# A nanobody against a PqqD family chaperone

The target is a PqqD family peptide modification chaperone from Clostridiaceae.

Target sequence: MIKDTQYILNPDYELRRLQNQLVLTEKNSANTNSELILLNSTGELIIENLLSKKNFKELLTIVSKAFNIQSDLILDDMNSFINNLLSKNIIIKIEK

Starting nanobody (the binder), numbered sequentially like the target: QVQLVESGGGLVQAGDSLRLSCAASGRISSDDALGWFRQALGKEREFVAVIIWEGSFTYYTDSVKGRFTISRDNAKNTVYLQMNSLKPEDTAVYYCARGVPDAFSVSVSLSTVDYWGQGTQVTVSS

A model of the two together, with the target as the first chain:
Amino acid sequence: MIKDTQYILNPDYELRRLQNQLVLTEKNSANTNSELILLNSTGELIIENLLSKKNFKELLTIVSKAFNIQSDLILDDMNSFINNLLSKNIIIKIEK
Amino acid sequence: QVQLVESGGGLVQAGDSLRLSCAASGRISSDDALGWFRQALGKEREFVAVIIWEGSFTYYTDSVKGRFTISRDNAKNTVYLQMNSLKPEDTAVYYCARGVPDAFSVSVSLSTVDYWGQGTQVTVSS
Repeated sequence: MIKDTQYILNPDYELRRLQNQLVLTEKNSANTNSELILLNSTGELIIENLLSKKNFKELLTIVSKAFNIQSDLILDDMNSFINNLLSKNIIIKIEK
Repeated sequence: QVQLVESGGGLVQAGDSLRLSCAASGRISSDDALGWFRQALGKEREFVAVIIWEGSFTYYTDSVKGRFTISRDNAKNTVYLQMNSLKPEDTAVYYCARGVPDAFSVSVSLSTVDYWGQGTQVTVSS
């Protein structure tokens, strides 16, 4: 059951604040093909909480509580965000 | 539906300046990222610069920092790349690109660009 799958930020990526904008970039990019990801405040909260391992339900609860938004309203967007980051290897799975 | 049309390329000498324009048709949302990539003959297309449409954020690849400036004109639905102190290694086809935001982020990379222009050739002779 993949519901218990935990995620963590890939250690090859770093958060930087540039011009009051939170940015995810690859630490050791030798070329310009690396992902440049600009986070809004919700994305920032998600990534900050992925500095340690979290499963999807924990992340959903964290965001729902922090922004006072019903989980159902953000479920699809969060799922898409997590899957997109996984596909780009920006976050990684931790499985037992 | 957004279409992007680049213009302003040409043949110049090293040290010259050139301004590229990218006219967008259709609606551009405030959080969209618009940017420039370039591709030299025989090389991969590479990131040059990005701007958030209704924000102050800009970001540049290291090789152009201090020489190139990205800007926008909302009334004309246009993004510009001012290229100063041009070098022969800046020779490339320059492409305008749009990164589409999701609920939490916007990404600008070769894999996430949804809209490309046709490109405009910039040639810098020594």

All structures and binding effects described here come from computational prediction, not from experiments.

## CDR3 at the target's helices and Glu35

The first mutant is F104M. In the binder's CDR3, Phe104 makes a backbone hydrogen bond with target Asn40 and rests against the helical residues Thr42, Gly43, Ile46, Asp77, Met78 and Phe81. The complex with F104M is predicted to be looser than with the starting design. The mutant cannot be docked reliably, but a flexible methionine may fill this site less well than a flat ring.

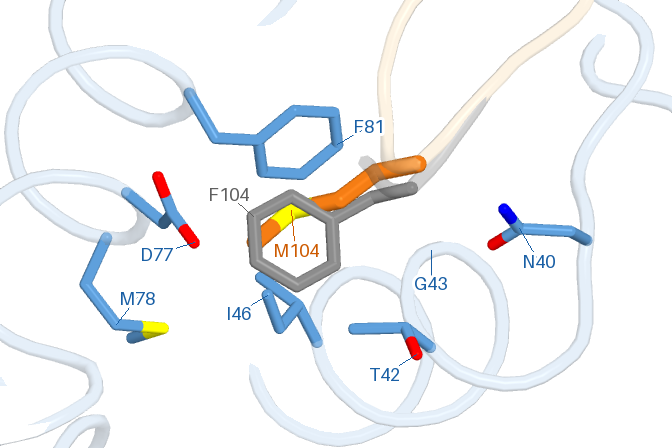
F104M near target Asn40, Ile46, Met78 and Phe81, with the old side chain gray, the new one orange and target residues blue. In every panel, a dashed line is a polar contact in that particular model; some don't hold up in repeat predictions, and the text doesn't count them.

S109M replaces a CDR3 serine that lies against target Glu35 and hydrogen bonds to it. This variant has lower predicted affinity than the starting design. Its position on the target is uncertain; methionine may be too long here, and it has no hydroxyl to offer the carboxylate.

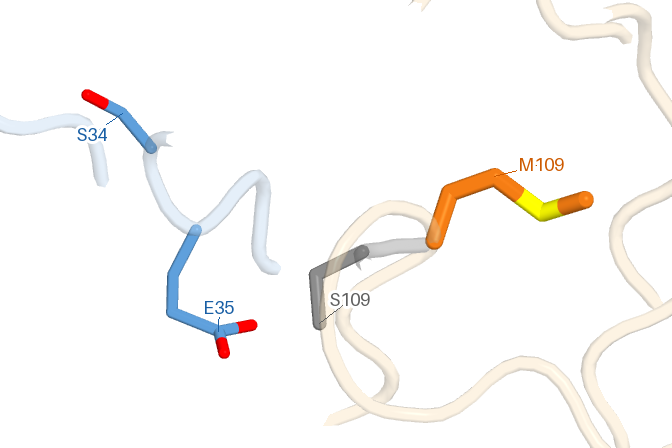
S109M laid onto the earlier design's pose, with target Ser34 and Glu35.

## CDR2 on the target's strands

Y59W changes a CDR2 tyrosine that hydrogen bonds to target Arg16 and contacts Leu18 and Leu36. The modelled interface is about as good as that of the starting design, which is retained. Tryptophan keeps both leucine contacts and leans on Arg16 without the hydrogen bond, suggesting that either ring can cover this patch.

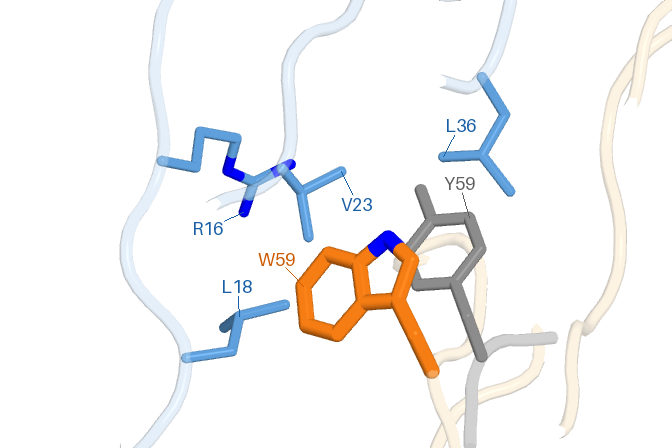
Y59W with target Arg16, Leu18, Val23 and Leu36.

Also in CDR2, I52K replaces an isoleucine that sits against target Leu38. With I52K applied, predicted binding goes up, and the mutation is carried forward. Lys52 forms a hydrogen bond to target Gln21. The gain probably comes from a side chain long enough to bring a polar tip to that amide, which isoleucine cannot do.

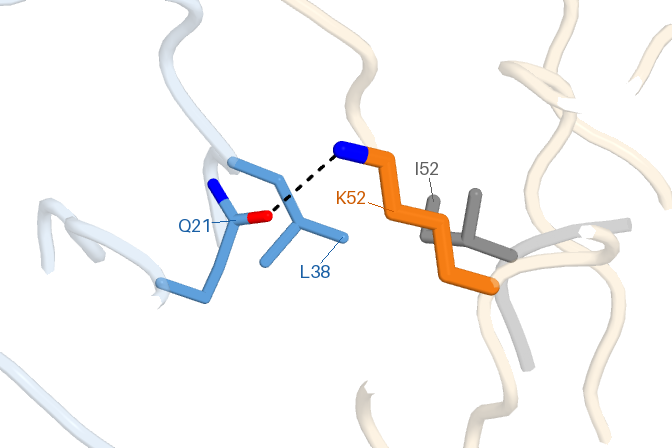
I52K with target Gln21 and Leu38.

## CDR3 and CDR1 around target residues 35 to 38

S107V alters a CDR3 serine that, in the I52K design, only grazes target Glu35, Leu36, Ile37 and Lys88. Judged against the best design so far, S107V confers weaker predicted binding. Valine gains contact with target Ile37, while the binder's Phe104 loses touch with Gly43. A branched side chain may shift the loop at a cost that the new contact does not repay.

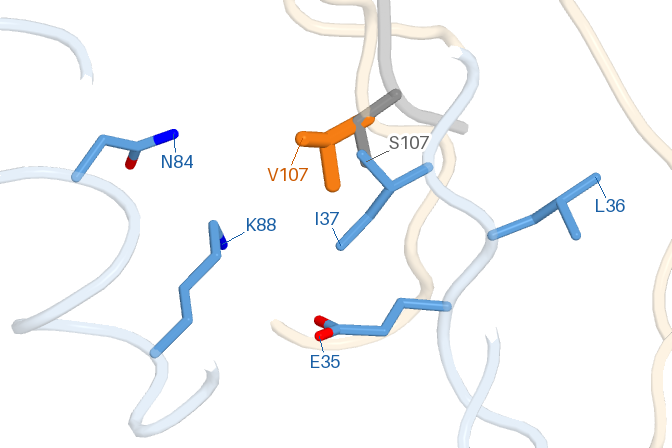
S107V with target Glu35, Leu36, Ile37, Asn84 and Lys88.

In CDR1, A33H enlarges an alanine that just brushes target Leu38. The change sharply decreases the binder's predicted affinity. No dependable binding geometry emerges, so it is only an inference that histidine crowds a space suited to a methyl group.

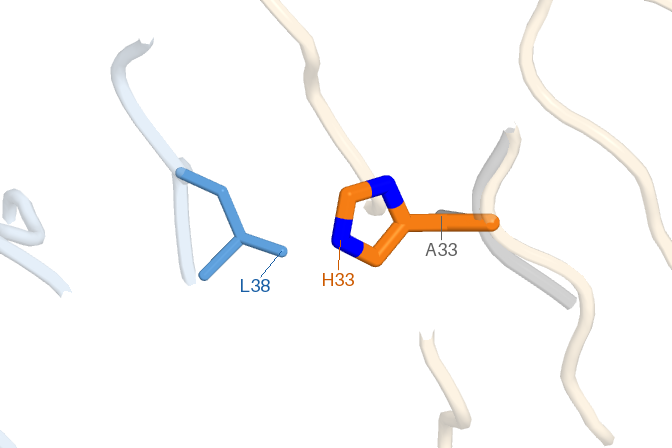
A33H with target Leu38.

## CDR3 near target Phe81

D102I replaces a CDR3 aspartate that has only glancing contact with target Phe81. The complex is predicted to be far looser than with the best design so far. The mutant has no trustworthy placement, and the aspartate's slight contact does not explain the loss. Isoleucine, which branches close to the backbone, may disturb the loop's shape.

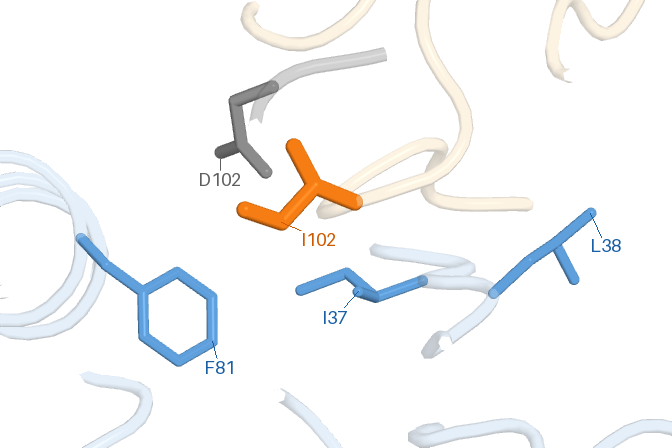
D102I laid onto the earlier design's pose, with target Ile37, Leu38 and Phe81.

F104L returns to the phenylalanine that lies among the target's helices, from Thr42 to Phe81. This variant's predicted affinity is lower than that of the best design so far. Leucine keeps the Asn40 backbone bond and the contacts with Thr42, Gly43 and Phe81, and picks up Leu85, but it misses Ile46, Asp77 and Met78.

Elsewhere, the binder's Asp102 gains a salt bridge with target Lys88, and its Ala103 moves from Asp77 to Phe81. Binder Ser109 and Ser111 lose their hydrogen bonds to Glu35. Leucine seems to fill the site incompletely, letting the loop settle differently.

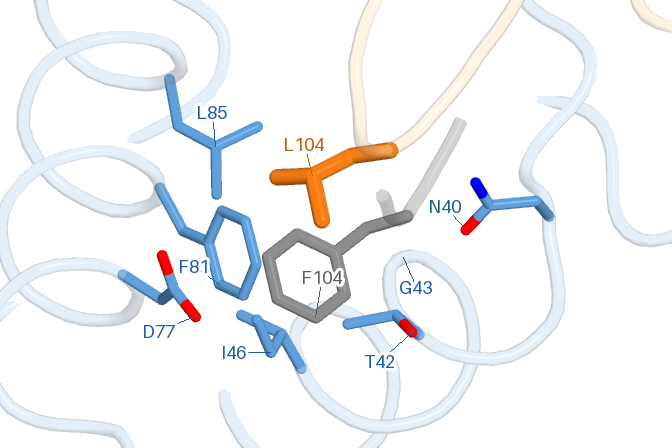
F104L with target Asn40, Thr42, Gly43, Ile46, Asp77, Phe81 and Leu85.

F104Y adds a hydroxyl to the same ring, which spans target Thr42, Gly43, Ile46, Asp77, Met78 and Phe81. The modelled interface is better than that of the best design so far, so Tyr104 is kept alongside Lys52. Tyrosine preserves all those contacts and the Asn40 backbone bond. Taken with methionine and leucine, this suggests that the site prefers an aromatic ring. No new hydrogen bond appears, so the contacts leave tyrosine's advantage unexplained.

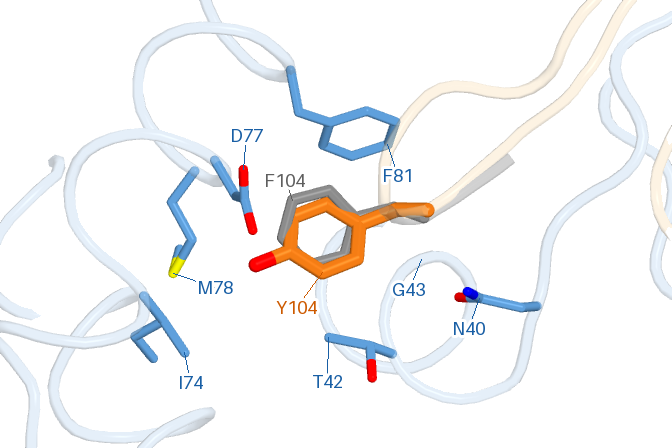
F104Y with target Asn40, Thr42, Gly43, Ile74, Asp77, Met78 and Phe81.

## Binder residues behind the interface

G99F puts a ring on a CDR3 glycine that has no consistent contact with the target. With G99F applied, predicted binding rises greatly, and Phe99 joins Lys52 and Tyr104. The phenylalanine makes no lasting target contact either. Further along the binder's loop, Ser107 now lies against target Glu35 and Val108 against Leu36, while Ser109 loses its hydrogen bond to Glu35. The effect is presumably indirect: replacing a flexible glycine may brace CDR3 in a shape that fits the target.

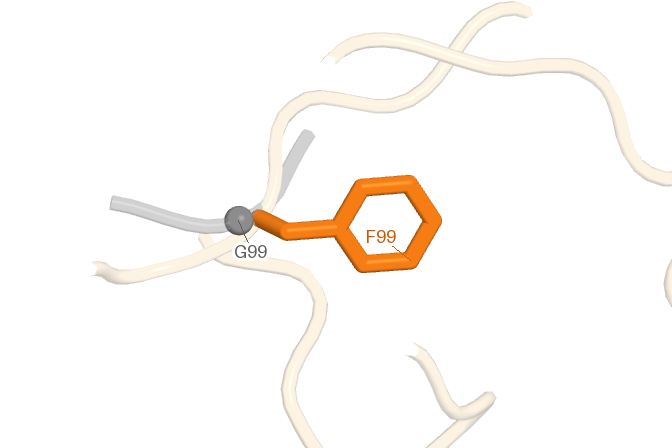
G99F, with no target residue close enough to draw.

L34M changes a CDR1 leucine that also stays clear of the target. Judged against the best design so far, it confers essentially no change in predicted binding and is not kept. Methionine likewise stays clear, and a hydrophobic side chain of similar size probably serves the fold equally well.

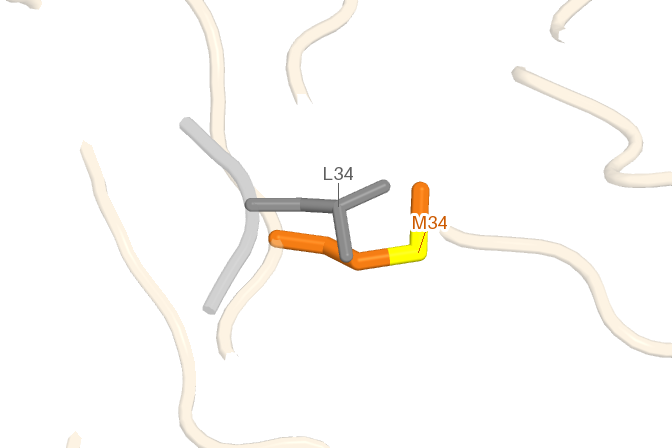
L34M, with no target residue near enough to show.

## CDR3 along target Asn84, Lys88 and Glu35

D102Y replaces the binder aspartate that now lightly touches target Phe81 and Asn84. The change leaves predicted affinity about where it was, and Asp102 stays. Tyrosine settles against Asn84, but binder Ala103 loses its backbone hydrogen bond to Asn40, and Ser105 and Val106 lose their packing against target Leu39 and Leu38, respectively. These effects may cancel. The result also suggests that lost charge alone does not account for D102I, although that mutant was made in an earlier design.

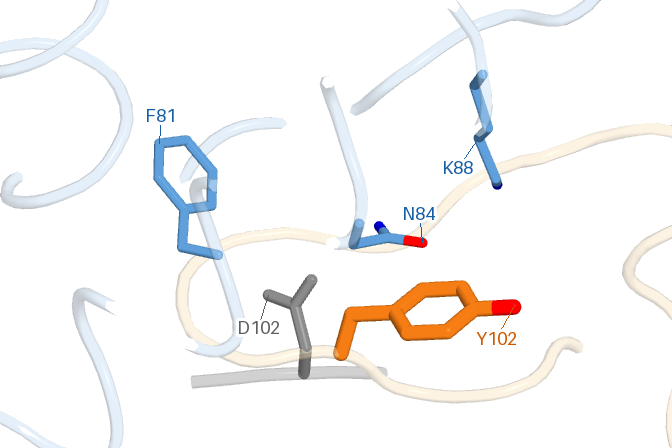
D102Y with target Phe81, Asn84 and Lys88.

S107Y changes a binder serine that by now rests on target Glu35 and hydrogen bonds to both Glu35 and Lys88. The complex is predicted to be about as tight as with the best design so far, so serine remains. Tyrosine trades those bonds for packing against target Ile37, Lys88 and Ile90, and binder Ser105 loses contact with Leu39. Its broader surface may repay the losses in a way that valine's did not.

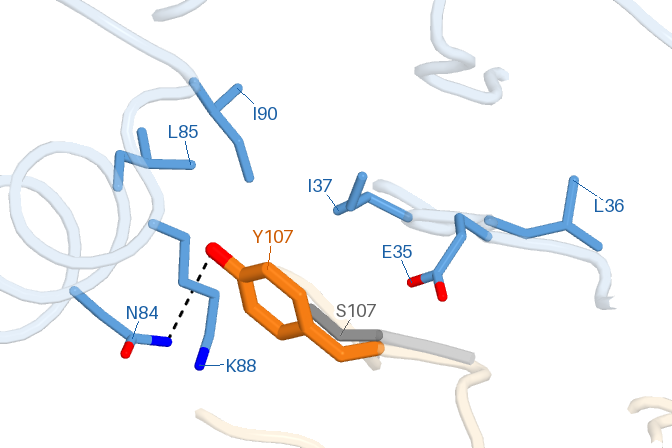
S107Y with target Glu35, Ile37, Lys88 and Ile90.

S109F replaces the binder serine that still touches target Glu35, now without a hydrogen bond. This variant has far lower predicted affinity than the best design so far. As with S109M, the binding mode is unresolved. Together they suggest that a bulky nonpolar side chain fits poorly beside this glutamate.

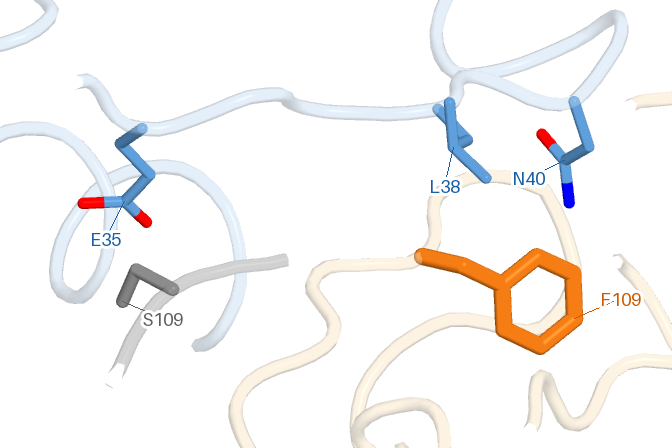
S109F laid onto the earlier design's pose, with target Glu35, Leu38 and Asn40.

## CDR2 near target Gln19 and Gln21

F57Y adds a hydroxyl to a CDR2 ring that contacts target Leu18, Gln19, Gln21, Val23 and Leu38. The modelled interface is worse than that of the best design so far. Tyrosine retains only Gln21 and Leu38. The binder's Lys52 loses its Gln21 bond and Leu38 contact, and its Thr58 loses a backbone bond to Gln19, which binder Lys65 now touches. The hydroxyl probably fits poorly on this partly hydrophobic patch and displaces CDR2.

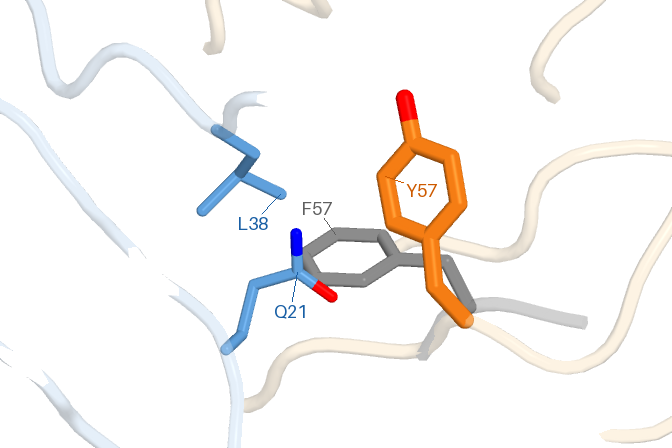
F57Y with target Gln21 and Leu38, the old binder laid onto the new pose.

S56G removes a CDR2 side chain that only skims target Gln19. With S56G applied, predicted binding stays roughly flat, and the mutation is not adopted. Glycine remains at the fringe of Gln19, and binder Lys52 loses its hydrogen bond to Gln21. That bond alone may therefore not be the whole benefit of lysine.

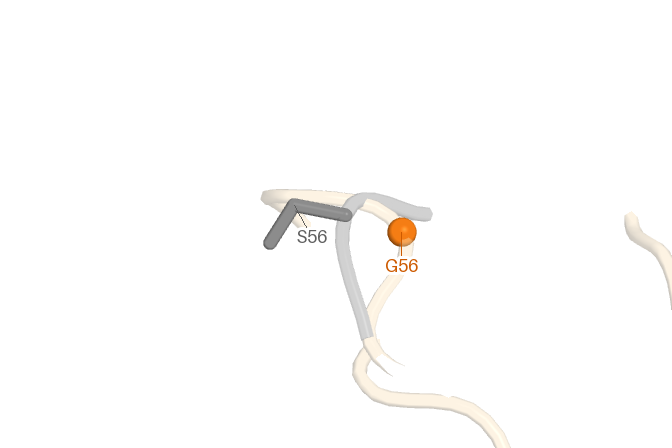
S56G, with no target residue within drawing range.

## The resulting design

The best design overall carries I52K, G99F and F104Y. It is predicted to bind far better than the starting nanobody, and its interface is modelled with confidence.

Final sequence: QVQLVESGGGLVQAGDSLRLSCAASGRISSDDALGWFRQALGKEREFVAVIKWEGSFTYYTDSVKGRFTISRDNAKNTVYLQMNSLKPEDTAVYYCARFVPDAYSVSVSLSTVDYWGQGTQVTVSS

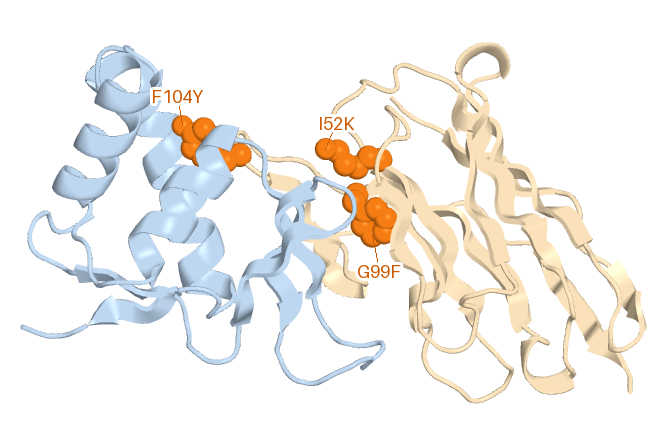
The final complex, with the target pale blue, the binder pale orange and the side chains that differ from the start as orange spheres.

## What the target wants from a binder

The predictions favor a CDR3 that runs along the target's strand, with the backbones of binder residues 104, 106 and 108 hydrogen bonded to target Asn40, Leu38 and Leu36. Position 104 calls for an aromatic ring among the target's helices, preferably tyrosine. Phenylalanine at 99 is strongly favored, apparently as support for the loop.

In CDR2, the predictions favor lysine at 52, reaching target Gln21 and Leu38, and phenylalanine at 57 against Leu18, Val23 and Leu38. Tyrosine or tryptophan at 59 can cover Leu18 and Leu36. Binder positions 33 and 109 appear best kept small, while 102 and 107 tolerate tyrosine without gain.

The models argue against methionine or leucine at binder position 104, isoleucine at 102, valine at 107, histidine at 33, tyrosine at 57, and methionine or phenylalanine at 109.